Client: How does a nanobody grip a site that mixes oily side chains, acids and polar backbone groups, when burying anything polar costs it contact with water? The target is a gamma-glutamylcyclotransferase AIG2-like domain-containing protein from Pseudomonadota.

Target: MSDKTEYLFSYGTLQDKVVQLANFGRELSGSADAMLGYEQSWVEITDPEVLATSGKTHHPILRPGSDSSVPIPGMVFQITPEELAAADSYEVSDYKRVSVVLQSGIEAWVYVSV

Starting nanobody: EVQLVESGGGLVQPGGSLRLSCAASGFTSSKYADHWVRQAPGKGLEWIGRIDSDGSTNYAPSLKSLVTISRDNSKNTLYLQMNSLRAEDTATYYCVRSYKEDIDIFFLHWGQGTTVTVSS

Backbone model:
């Protein structure tokens, strides 16, 4: 057991309490924040069942941007190193985890496009 | 049409065991995880655990020794085995299938629920 806190930034669905429960088995503690120097782009959803159940045709993804990029709003959550390792263990290869300094000055992890 | 249909609920005595089933249909994605979630009367949702597409499982720590989640891919059916049942296990049990691109792009489809009552 670690007593360290990791910070995980979410710009997407992890902000929903039900999604937090499904991923972590608990509601997460977090605060509003924003990610700098990245741009949001959109990926087409092609799986027919995801299209039907989500009602969406695209979902967001982050890629490196510029210093003129608009801040990406979201939430920074406090998680354990064990929870972070578990999140890594089932991520698909199209995404990587990077460390960023948020608008607040907090250093946090975020999953972005490879 | 995408559907999840739970079954196997009912009245069971304390100390007993019960296996719930969840039949999935209309799903074609290979990138999913299946979860069991329950809601006791007058309480919030409680996550029980999940099984990932590769068969790996993860459970709520408080339930880890009491439950087992499995899936039969040939029948597209999810199972929740519950042992040593107690009155506090009385709840409506839902199966949930998630489609996940990453931790933060996560969609959920819920079943209708099946009710388990643990009573002597």

Consultant: Every structure and binding effect here is predicted by computation, not measured. Numbering runs sequentially along each chain, without an antibody scheme.

Client: The first round makes K31R, N58I and I103L, in binding loops CDR1, CDR2 and CDR3 respectively. What happens?

Consultant: The start has no reliable placement on the target, so its contacts are unknown. Predicted affinity falls, and the start remains the working design.

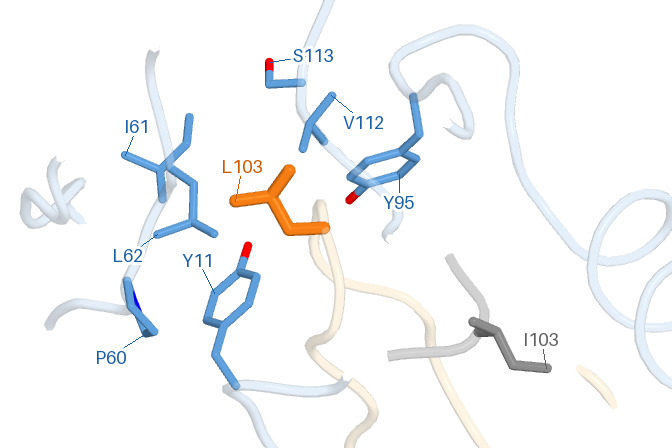
I103L near target Tyr11 and Tyr95, with the old binder overlaid on the new pose; the old side chain is gray, the new orange and the target blue. These views use one predicted model apiece and draw its polar contacts as dashes; the text follows the consensus of the predictions, so the two can differ.

Client: What about F27G in CDR1, with Y99F and D104G in CDR3?

Consultant: That is a poorer predicted binder, and is dropped. Without a dependable pose, contacts cannot say why.

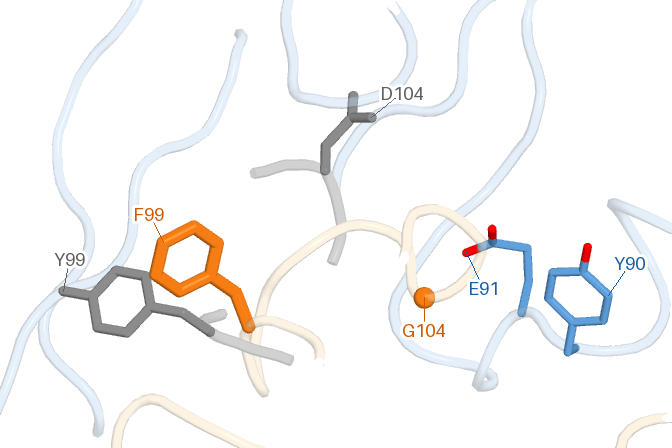
D104G and Y99F near target Tyr90 and Glu91, old binder overlaid.

Client: And K100G, D102K and F106R, rearranging CDR3's charges?

Consultant: The modelled interaction gets weaker, and placement stays uncertain. The start stands.

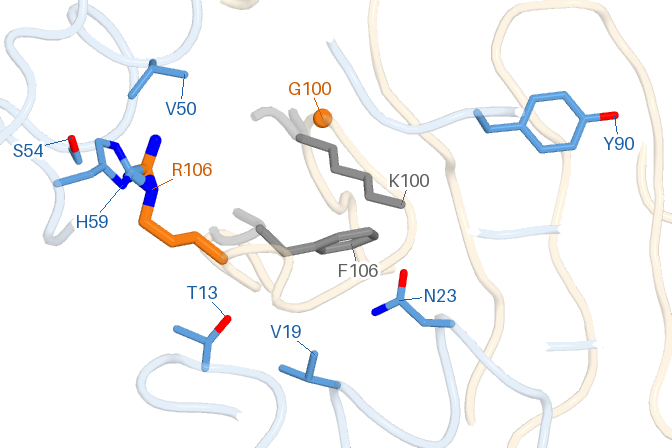
F106R and K100G near target Thr13, Asn23 and Tyr90.

Client: Next come F27M, R50G and I105F, one per loop.

Consultant: Predicted affinity falls with no clear structural explanation, so none is kept.

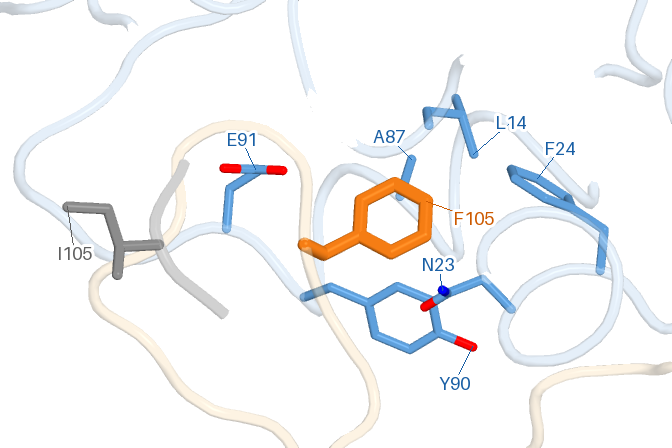
I105F near target Leu14 and Phe24, old binder overlaid.

Client: How about E101V, D102S and I103L in CDR3?

Consultant: Predicted affinity rises, and this becomes the working design, with a credible pose. Binder Val101 meets target His59, and binder Ser102 meets target Tyr95. Binder Leu103 nestles among target Leu14, Asn23, Phe24, Ala87 and Tyr111. Shedding two acids may ease the approach to target Glu91, but no substitution is isolated, and I103L also appears in the first round's losing combination.

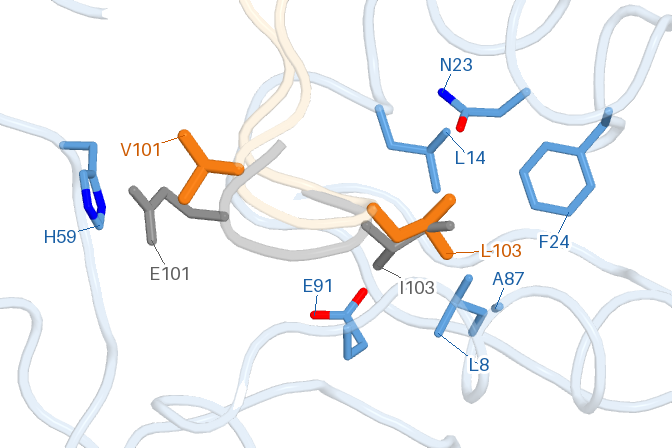
I103L and E101V near target Leu14, Phe24 and His59.

Client: From there, what do R97Y, L103R and D104A do?

Consultant: Binder Arg97 touches target Thr53, and Leu103 fills that largely oily pocket. Binder Asp104 hydrogen-bonds to target Ser10 and the backbone from Tyr11 to Leu14. The modelled interaction gets much weaker and the pose becomes uncertain, so the set is discarded. Putting charge in the pocket and removing the aspartate's bonds are both plausible costs.

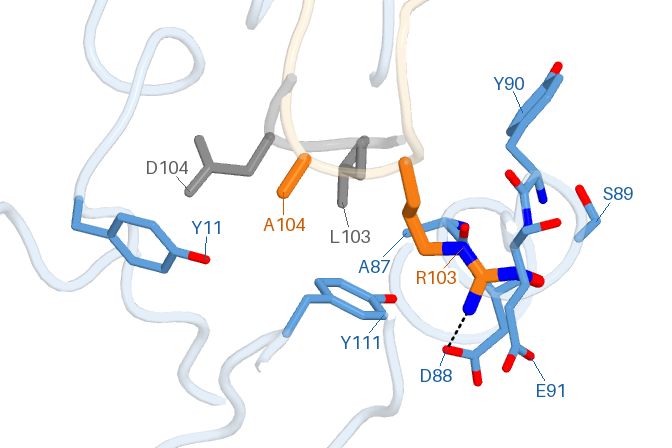
L103R and D104A near target Tyr11, Ala87 and Glu91.

Client: And K31A, D104V and F107S?

Consultant: Binder Lys31 grazes target Glu49, Asp104 holds that backbone stretch, and binder Phe107 lies against target Ile45, Val50, Ser54 and Lys56. This is a far poorer predicted binder, with no trustworthy placement, and is dropped. Valine's side chain cannot hydrogen-bond and serine offers little oily surface, so either could matter.

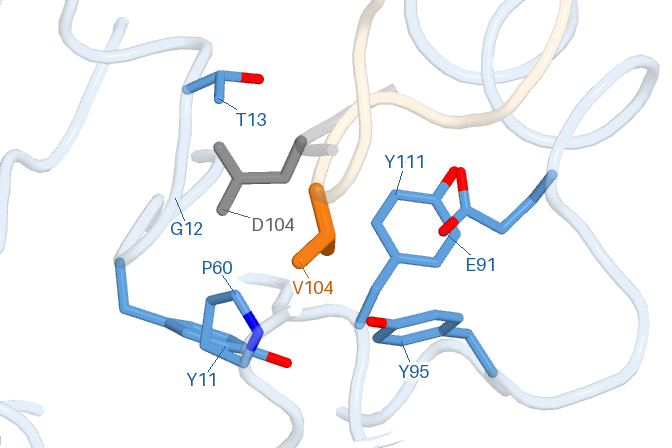
D104V near target Tyr11, Gly12 and Thr13.

Client: What of S102G, F107Y and L108V, all in CDR3?

Consultant: The old residues touch target Tyr95, the Ile45 patch, and Val18 and Val19, respectively. Predicted affinity falls sharply, leaving no reliable pose, and the working design stays. A looser loop, an added hydroxyl or a shorter side chain might each disturb the fit.

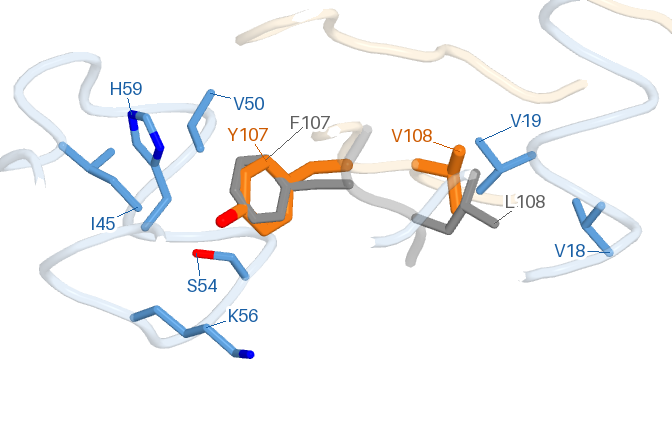
F107Y and L108V near target Val18, Val19 and Ile45.

Client: Then R50S, D104S and F107R?

Consultant: Binder Arg50 hydrogen-bonds to target Ala22's backbone, while the other two hold the backbone stretch and the Ile45 patch. The result is a much poorer predicted binder, also discarded. Its contacts are unresolved, but serine may be too short to replace aspartate, and arginine probably suits an oily patch poorly.

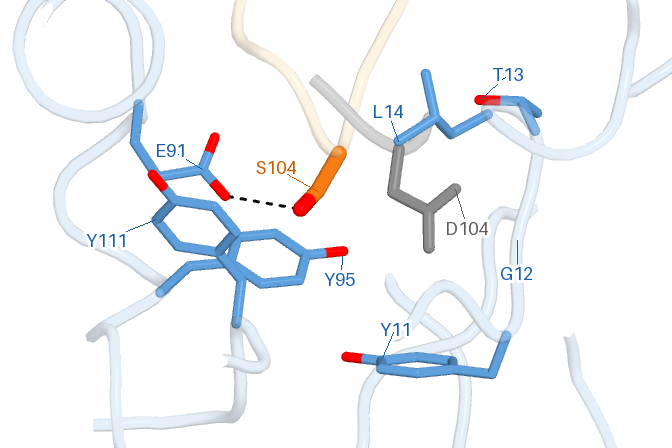
D104S near target Gly12, Thr13 and Leu14.

Client: What follows from S29R, K100S and V101T?

Consultant: Binder Ser29 hydrogen-bonds to target Glu49. Binder Lys100 bonds to target Asn23 and leans on Tyr90, while binder Val101 touches target His59. The modelled interaction gets weaker and loses its defined pose, so nothing is kept. Serine may lack the reach needed at position 100.

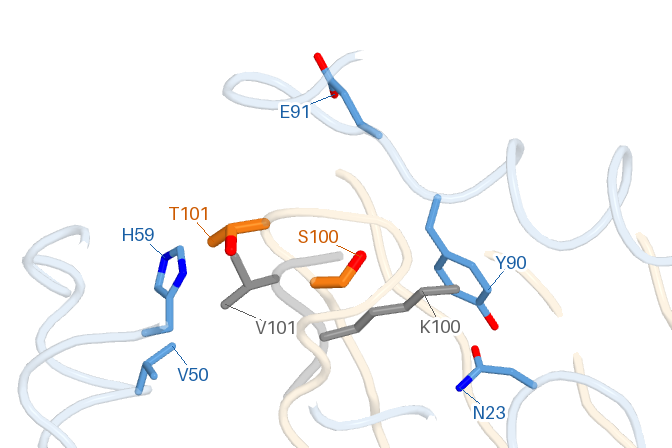
V101T and K100S near target Asn23, His59 and Tyr90.

Client: And S30R, R50P and D104N?

Consultant: Binder Ser30 only brushes target Glu49, while Arg50 and Asp104 bond to the target's backbone. Predicted affinity falls, placement is doubtful, and the set is dropped. The backbone stretch may prefer a charged acceptor to an amide, though proline could also distort CDR2.

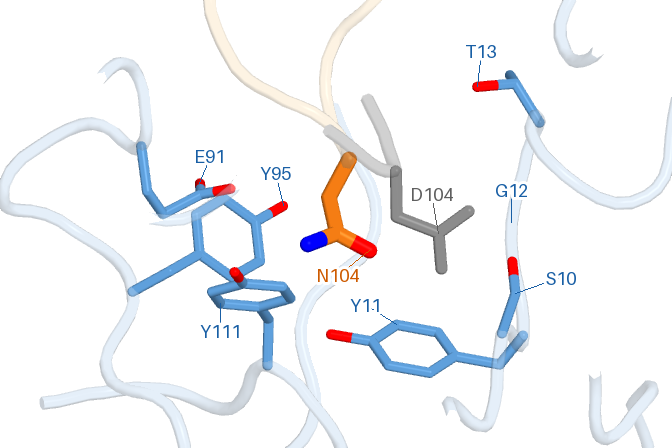
D104N near target Ser10, Gly12 and Thr13.

Client: How do S29F, K100R and F106Y fare?

Consultant: Binder Ser29 and Lys100 bond to target Glu49 and Asn23. Binder Phe106 rests on target Val19, Ala22 and Asn23, its backbone bonding to Thr13. Predicted affinity rises greatly, giving a new working design with a shifted pose.

Binder Arg100 keeps lysine's partners, Phe29 has no lasting contact, and Tyr106 now meets target Thr13 and Lys56. Binder Thr28 and Tyr32 gain hydrogen bonds to target Glu49, while binder Asp104 loses its bond to target Ser10. The gain may reflect this overall reseating.

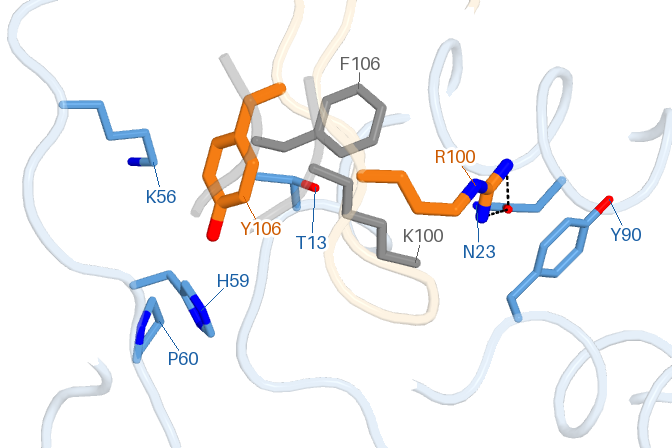
F106Y and K100R near target Thr13, Asn23 and Lys56, old binder overlaid.

Client: What about S30R and A33W in CDR1, with N58I?

Consultant: None of the old residues touches the target consistently. The modelled interaction gets stronger, and all three substitutions carry forward. Binder Trp33 lies against target Asn23 and Tyr90, Ile58 skims the target around Ala22, and Arg30 stays unengaged. Binder Ser102 gains a bond to target Glu91, though binder Thr28 loses its bonds. Extra buried surface may explain the gain.

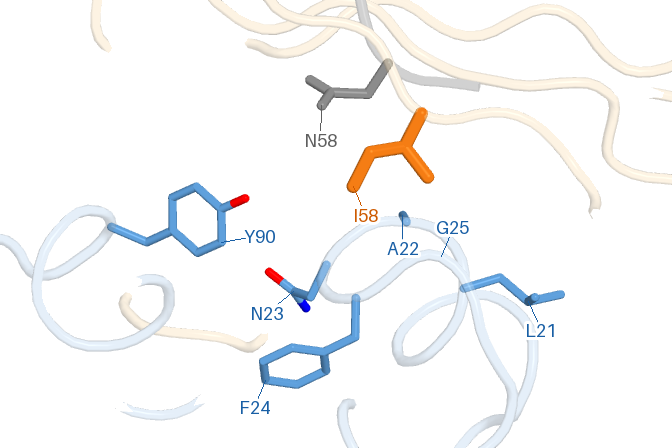
N58I near target Leu21, Ala22 and Asn23.

Client: Next are W33L, S102G and I105L.

Consultant: Binder Trp33 and Ser102 make those contacts, the serine also touching target Tyr95. Binder Ile105 meets target Val19 and bonds through its backbone to Thr13. This is a better predicted binder and becomes the working design.

Binder Leu105 keeps the same partners, Leu33 loses steady contact, and Gly102 only grazes target Tyr90 and Glu91. Binder Arg100 trades a bond to target Tyr90's backbone for one to Asn23. The contacts don't readily explain the gain; perhaps glycine lets the loop relax.

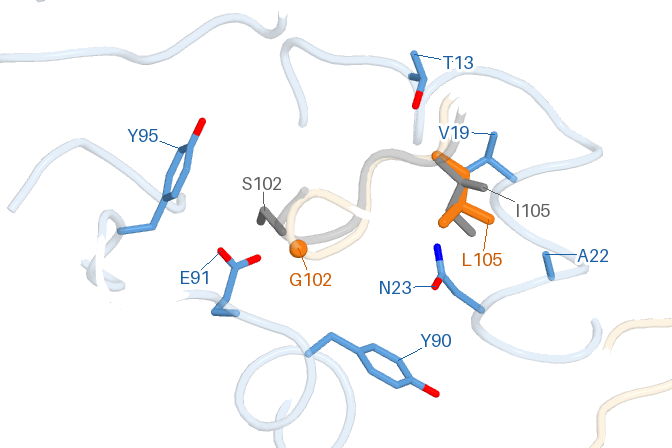
I105L and S102G near target Val19, Tyr90 and Glu91.

Client: And K31R, V101G and G102S?

Consultant: Binder Lys31 brushes target Val92, Gly102 makes only light contact, and Val101 sits against target His59 and Tyr95. Predicted affinity falls steeply, with no settled pose, so none is retained. Losing valine's packing is a likely cause, since earlier working designs tolerate Ser102.

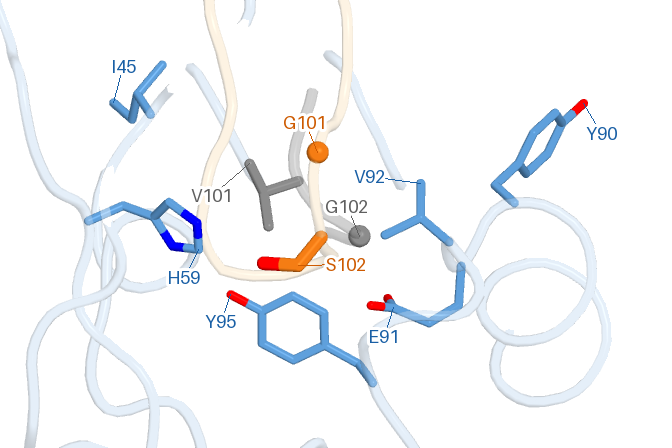
V101G and G102S near target His59, Glu91 and Tyr95.

Client: What about Y32H, R100F and G102Y?

Consultant: Binder Tyr32 touches target Glu49, binder Arg100 engages target Asn23 and Tyr90, and Gly102 lies beside target Glu91. The modelled interaction gets far weaker and placement is unclear, so the set is dropped. Phenylalanine cannot supply arginine's hydrogen bond, and tyrosine may crowd position 102.

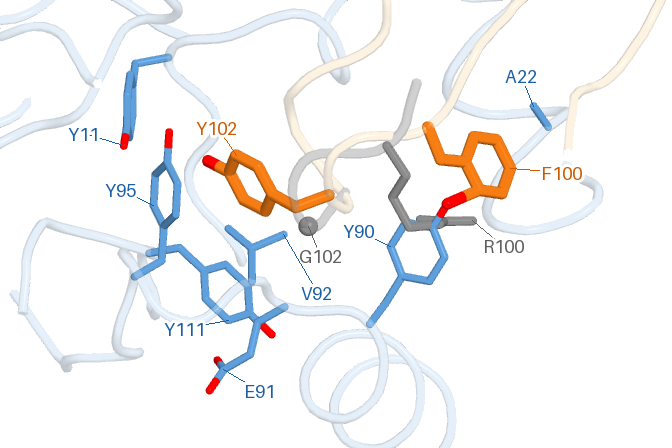
G102Y and R100F near target Tyr90, Glu91 and Tyr95.

Client: Which design comes out best overall?

Consultant: The one from the W33L, S102G and I105L round, a far better predicted binder than the start, with a confidently modelled interface: EVQLVESGGGLVQPGGSLRLSCAASGFTFRKYLDHWVRQAPGKGLEWIGRIDSDGSTIYAPSLKSLVTISRDNSKNTLYLQMNSLRAEDTATYYCVRSYRVGLDLYFLHWGQGTTVTVSS

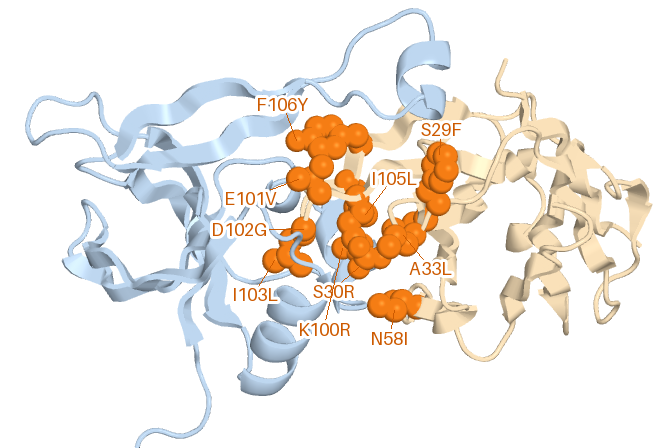
The final complex, with the target pale blue, the binder pale orange and side chains that differ from the start as orange spheres.

Client: So what does this target want?

Consultant: The predictions favor an interface led by CDR3, though grouped substitutions leave individual roles inferred. Binder Leu103 fills the pocket at target Leu14 and Phe24, and binder Asp104 bonds to the backbone of target Thr13 and Leu14. Position 100 suits a long hydrogen-bond donor reaching target Asn23, position 101 a compact hydrophobe against target His59 and Tyr95, and position 102 something small.

Aromatic or oily binder residues at 99 and 105 to 108 cover target Val18, Val19, Ile45 and Val50, while binder Trp47 and Arg50 support the interface at target Ala22. The predictions argue against replacing Asp104 or Arg50, charging 103, stripping 101's side chain, putting bulk at 102 or making 107 more polar.